# Nanobody mutations at the surface of Vibrio Na(+)-translocating NADH-quinone reductase subunit B

The surface this nanobody covered was mostly loop, with a stretch of strand and a little helix, and it mixed charged side chains with hydrophobic patches. It belonged to subunit B of the Vibrio Na(+)-translocating NADH-quinone reductase, though the sequence used may be just one domain.

Target: MELQIESLEGGIYLAYSVDGEDRMLLRDRKHDPLKFQSLCQAKEHFKDENYHSACLVHLSAYDEMCGENIAAGIPLKTELQWF

Starting nanobody: EVQLVESGGGLVQAGGSLRLFCAASGFTVSDYAMAWLRQAPGKRREWVADILDDGTTGYADSVKDRFTISRDNAKNTVSLQMNSLKPEDTAIYFCARMYVSPSTDTIIIELSAGYWGQGTQVTVSS

Predicted complex (target, then binder):
């Protein structure tokens, strides 16, 4: 399984378990989506879980430099060396 | 050996109802979290509903208030009652066993471990 951390606006991170073509939002026992305020918090949460790799993904219409447009808001994906 | 067998699928009119069943063997369903997943043509498999070992239930927003998951511990089965069916509910429905991490209370669906059945087709006509 691969862990995928998705960066949202407002400084919130979600976590997904990815297994082949299946991508599942990770939730707690109350069925609320796991929400993290930082990558460090997410790393600590998953440090002992059975994942082989992790990556950071976020959907952005623009990168850090305003004016560079990508039609359809292609996700940015960065490998994380957590495992 | 863990085995899950889905049944109860079929063709139903929009607004109708259908009940799916999942027969489990090789483990006791009440000791685990159990889920229903579905895969529509050309789509990724998605979570529909689950029932945890303590009986707590959860539903995807698209099926909330229309679908009801339950289990029968005496028969070692999980079922999904589907009401007010819509054409967009057309999919192959799978029963799956889930793992809940004791250290993080995170619900993990064990898809790569083969803890799901072959699925049952549900077709909702308009």
């Amino acid at each position: 399984m691969e862990l995928q951390i998705e960066s949202l606006e407002g400084g919130i991170y979600l976590a997904y378990s990815v297994d082949g073509e299946d991508r599942m939002l990770l939730r707690d026992r109350k069925h609320d989506p796991l929400k993290f305020q930082s990558l460090c918090q997410a790393k600590e949460h998953f440090k002992d879980e059975n994942y082989h790799s992790a990556c950071l993904v976020h959907l952005s219409a623009y990168d850090e430099m305003c004016g560079e447009n990508i039609a359809a808001g292609i996700p940015l994906k960065t490998e994380l060396q957590w495992f | 050996e863990v085995q899950l067998v889905e049944s109860g699928g079929g063709l139903v009119q929009a607004g109708g109802s259908l009940r799916l069943f999942c027969a489990a063997s090789g483990f006791t369903v009440s000791d685990y979290a159990m889920a229903w997943l579905r895969q529509a043509p050309g789509k990724r498999r998605e979570w529909v509903a689950d029932i945890l070992d303590d009986g707590t239930t959860g539903y995807a927003d698209s099926v909330k208030d229309r679908f009801t998951i339950s289990r029968d511990n005496a028969k070692n089965t999980v079922s999904l009652q589907m009401n007010s069916l819509k054409p967009e509910d057309t999919a192959i429905y799978f029963c799956a066993r889930m793992y809940v991490s004791p250290s993080t209370d995170t619900i993990i669906i064990e898809l790569s471990a083969g803890y799901w059945g072959q699925g049952t087709q549900v077709t909702v006509s308009s």

Every structure and outcome here was computed, by predicting the complex and assessing its interface, and none was measured. Numbering is sequential along each chain, with no antibody scheme. Each mutant was compared with the parent, meaning the best design at that point.

1. According to the prediction, L52E made the binder worse at holding the target. Leu52 in CDR2 had rested against the target's Arg29 and His31, and with glutamate no reliable pose emerged. An acid near arginine looks attractive, but it probably could not replace leucine's nonpolar surface.

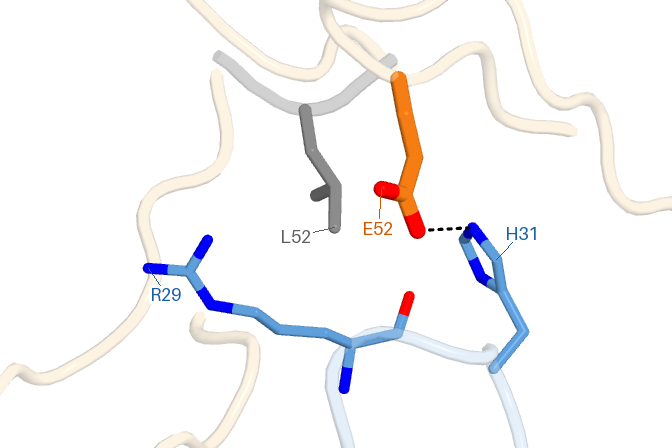
L52E, with the old side chain in gray, the new one in orange, and target Arg29 and His31 in blue. The close-ups each come from a single predicted structure, whose polar contacts are dashed; the text counts only contacts that most of the models share.

2. In modelled binding, the L52Q mutant was impaired. Leucine's contacts with target Arg29 and His31 again gave way to an uncertain pose. Since glutamine is neutral, lost hydrophobic packing explained both mutants more plausibly than charge did.

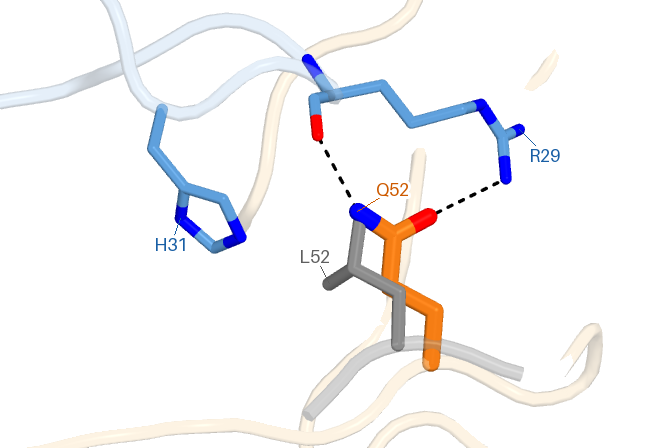
L52Q beside target Arg29 and His31.

3. All told, the I108T mutant was predicted to bind about as well as the parent, which was retained. Ile108 in CDR3 had leaned on target Met1, which the smaller threonine only grazed. Binder Ser103 and Thr104 picked up contacts with target Glu49, perhaps offsetting the loss.

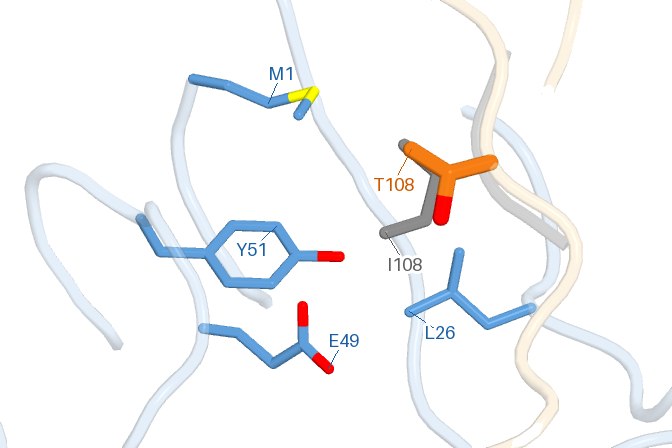
I108T with target Met1, Leu26, Glu49 and Tyr51.

4. For the D50L mutant, computed affinity fell relative to the parent. Asp50 in CDR2 had both touched and hydrogen-bonded to target His31, whereas the mutant could not be placed with confidence. Leucine is similar in shape but its side chain cannot hydrogen-bond, which was the likely problem.

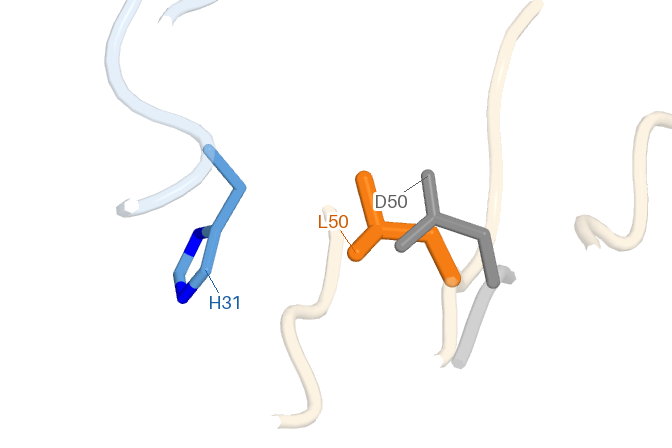
D50L next to target His31.

5. L111F was expected to leave the complex about as stable as before, and was not kept. Leu111 in CDR3 had lain against target Asp22 and Met24, and the larger ring also reached Asp19. Elsewhere the binder gained some packing, but its Thr106 lost a hydrogen bond to target His45, so the changes may have cancelled.

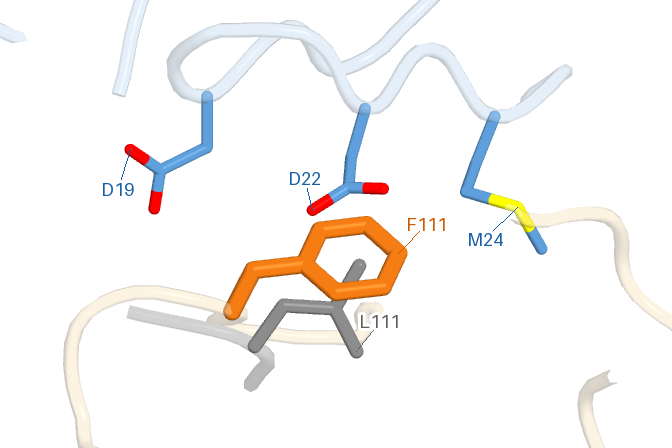
L111F with target Asp19, Asp22 and Met24.

6. By the prediction, T106L loosened the binder's hold. Thr106 in CDR3 had done two jobs, nestling against target Leu26 and Leu34 while hydrogen-bonding to His45. Leucine gave no dependable pose, possibly because it is bulkier and lacks the hydroxyl.

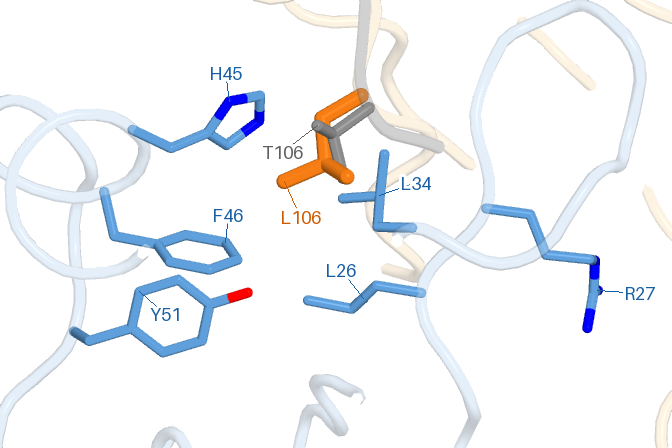
T106L among target Leu26, Arg27, Leu34, His45, Phe46 and Tyr51.

7. Binding-wise, the T57I mutant was essentially unchanged in the model, so the parent stayed. Threonine and isoleucine alike only brushed target His31 from this CDR2 position, so the extra hydrophobic surface presumably had little to cover.

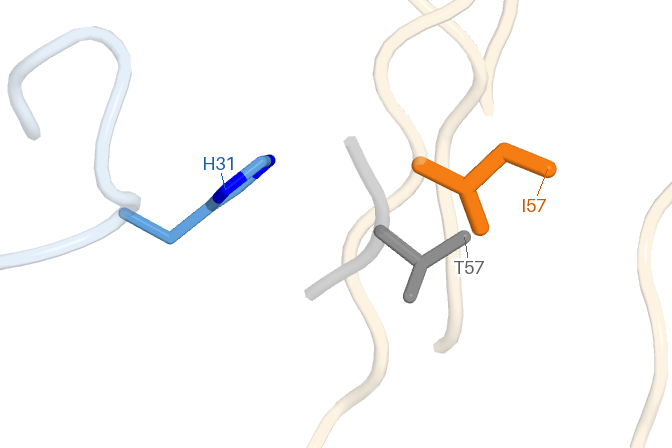
T57I near target His31.

8. Overall, the D105K mutant was computed to bind much like the parent, and was set aside. Asp105 in CDR3 had packed against target Arg29 and shared a backbone-to-backbone hydrogen bond with it. Lysine merely skimmed target Arg27, Asp28 and Arg29. That this charge reversal was tolerated suggested the aspartate offered little net benefit.

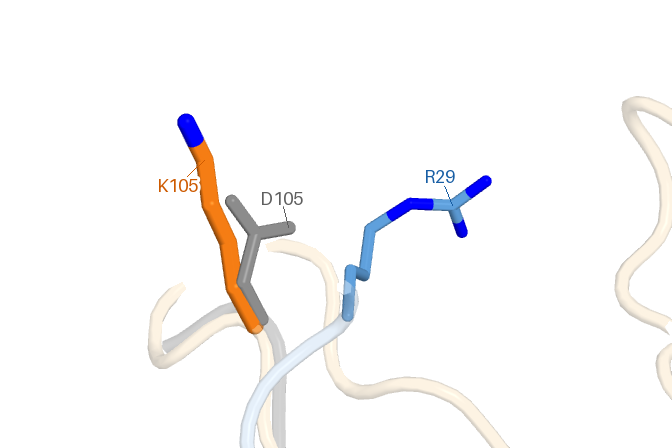
D105K beside target Arg29.

9. With D105G, predicted affinity rose, and this mutant became the parent. Glycine gave up the packing against target Arg29 but kept the backbone hydrogen bond, while binder Arg45 gained packing against target Asp22. Glycine's flexibility may have let CDR3 make that backbone bond more comfortably, whereas lysine had not preserved it.

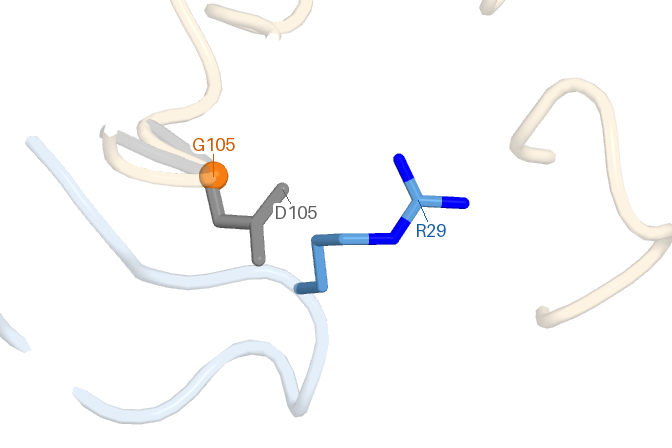
D105G beside target Arg29.

10. A113Y was expected to weaken the complex. Neither alanine nor tyrosine at this CDR3 position made lasting contact with the target. The only loss was a close approach between binder Arg44 and target Arg23, both positive, so the contacts did not explain the result.

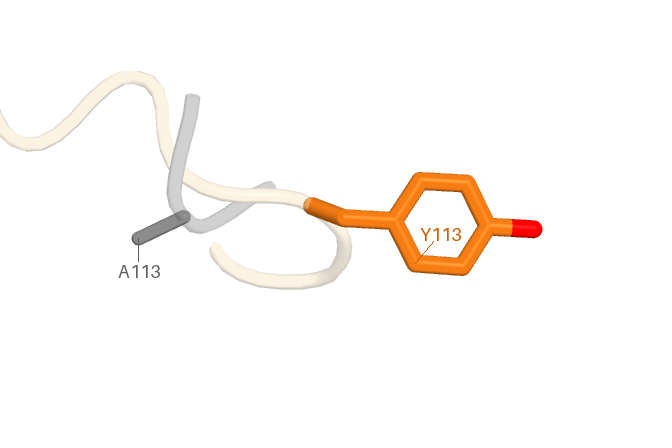
A113Y, with the old binder laid onto the new pose and no target residue close enough to draw.

11. According to the prediction, S103N made the binder no better or worse at holding the target, and the parent stood. Ser103 in CDR3 had been in marginal contact with target Glu49, and asparagine found no steady partner. Little was at stake in this exchange of small polar residues.

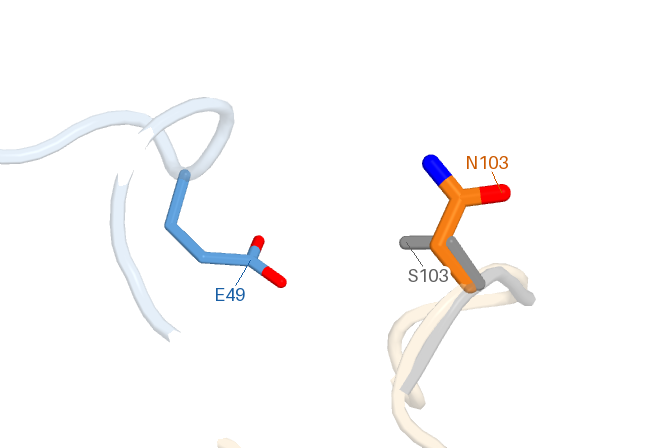
S103N near target Glu49.

12. In computed binding, the M98G mutant was improved, making D105G+M98G the parent. Neither residue at this position, near the base of CDR3, steadily touched the target. Binder Arg44 gained a hydrogen bond to the backbone of target Glu21, and binder Thr104 settled against target Glu49, while binder Ile108 and Ile109 lost their packing against target Met1 and Met24, respectively. The benefit was probably indirect, with the loop reseating once the methionine was gone.

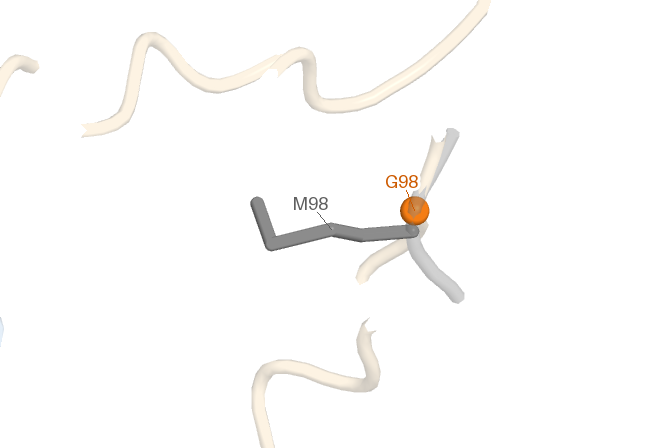
M98G, with no target residue close enough to draw.

13. On balance, the L111K mutant was predicted to bind more weakly. Lysine traded leucine's packing against target Asp22 and Met24 for a salt bridge with Asp22 and contact with Asp19. Binder Ile109 returned to target Met24, but binder Arg44 lost its bond to target Glu21. The new charge pair apparently did not repay these losses.

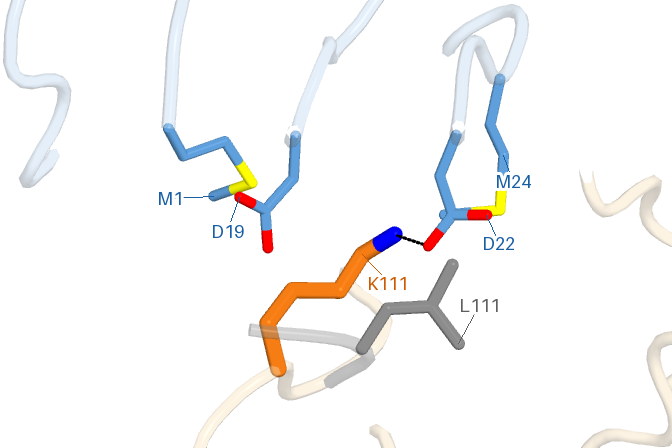
L111K with target Met1, Asp19, Asp22 and Met24.

14. For S103N, now made on D105G+M98G, modelled affinity rose, and the mutation was carried forward. Its faint contact shifted from target Glu49 to Asp48. Binder Leu111 gained packing against target Met1 and Ser17, while binder Trp47 and Thr104 lost theirs against target Arg27 and Glu49, respectively. The same mutation had been neutral before M98G, so its value seemed to depend on how the loop sat.

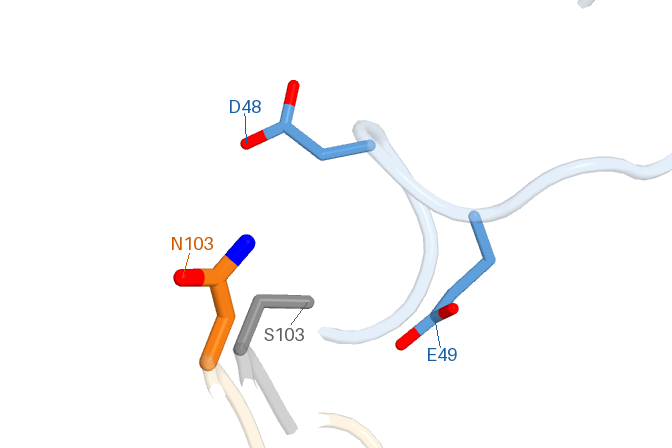
S103N near target Asp48 and Glu49.

15. L111F, made on this new parent, was expected to weaken the complex greatly. Leu111 by now fitted against target Met1, Ser17, Val18, Asp19, Asp22 and Met24, and phenylalanine lost Met1, Ser17 and Val18. Despite some gains elsewhere, binder Ile107 also lost its packing against target Arg29. A ring tolerated earlier probably no longer suited this closer fit.

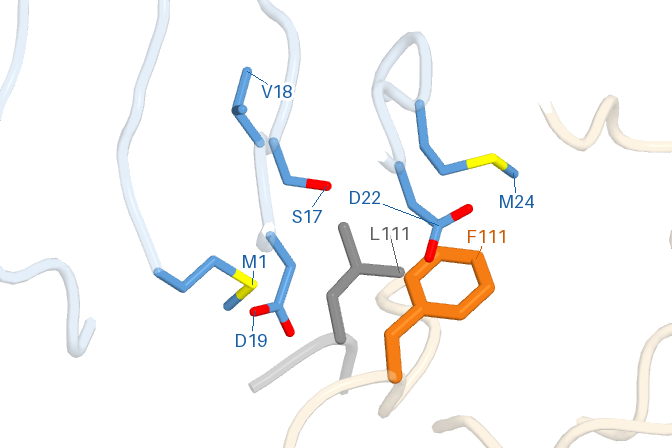
L111F among target Met1, Ser17, Val18, Asp19, Asp22 and Met24.

16. In the prediction, I107T left the binder worse at holding the target. Ile107 in CDR3 had paired its backbone with that of target Arg27 and pressed against Asp28, Arg29 and His31. Threonine kept only the backbone hydrogen bond, presumably being too small and polar to supply the packing.

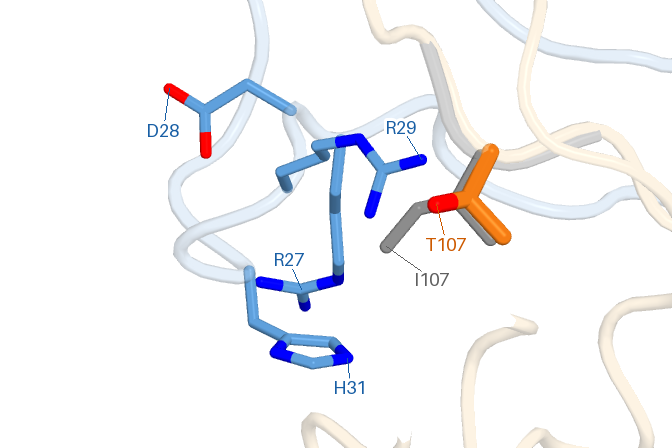
I107T with target Arg27, Asp28, Arg29 and His31.

17. Binding of the I107L mutant was computed to be severely impaired. The backbone bond to target Arg27 survived, but the packing against Asp28, Arg29 and His31 disappeared. Leucine has isoleucine's size and threonine its beta branch, so this site appeared to need both features together.

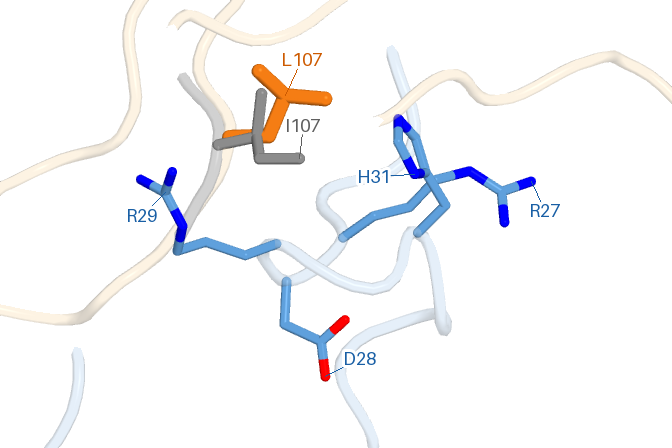
I107L with target Arg27, Asp28, Arg29 and His31.

18. All told, the D53Y mutant bound more weakly in the model. Asp53 in CDR2 had formed a salt bridge with target Arg29, whereas tyrosine made no stable contact. Binder Asp54 lost its own bridge to that arginine, and binder Leu111 slipped off target Met1 and Ser17. Renewed packing by binder Trp47 and Thr104 apparently could not compensate.

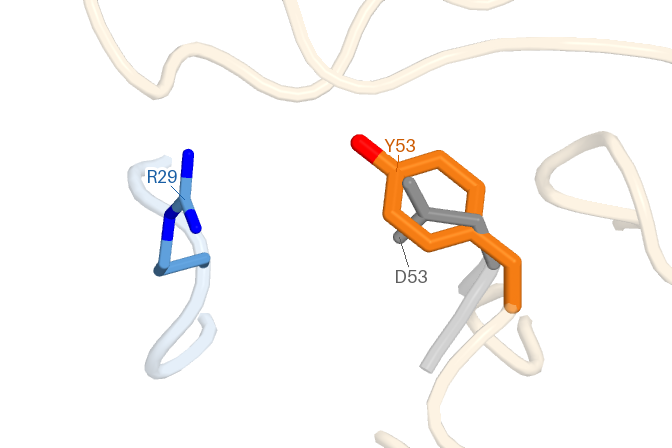
D53Y beside target Arg29.

The best design overall was D105G+M98G+S103N, which was predicted to bind far better than the starting nanobody.

Final nanobody: EVQLVESGGGLVQAGGSLRLFCAASGFTVSDYAMAWLRQAPGKRREWVADILDDGTTGYADSVKDRFTISRDNAKNTVSLQMNSLKPEDTAIYFCARGYVSPNTGTIIIELSAGYWGQGTQVTVSS

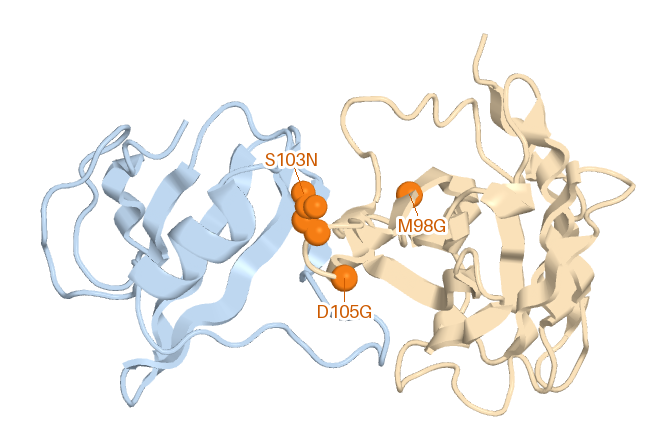
The final complex, with the target in pale blue, the binder in pale orange, and the side chains that differ from the start as orange spheres.

For this target, the predictions favored a binder that gripped the loop from Arg27 to His31 with both CDR2 and CDR3. On the binder, that meant Asp53 and Asp54 to pair with the arginine at target position 29, Asp50 to hydrogen-bond to target His31, and nonpolar Leu52 against both. Binder position 107 needed isoleucine's particular shape, and position 106 suited a small side chain able both to pack and to hydrogen-bond. Over the target's strands, leucine was the best choice at binder position 111 in the later designs.

The predictions also favored glycine at binder positions 98 and 105, and asparagine at 103 once Gly98 was present, probably because of how they seated CDR3. Binder positions 57 and 108 tolerated the mutations tried. The changes to avoid were polar residues at 52, leucine at 50 or 106, threonine or leucine at 107, tyrosine at 53 or 113, and lysine or, in the final background, phenylalanine at 111.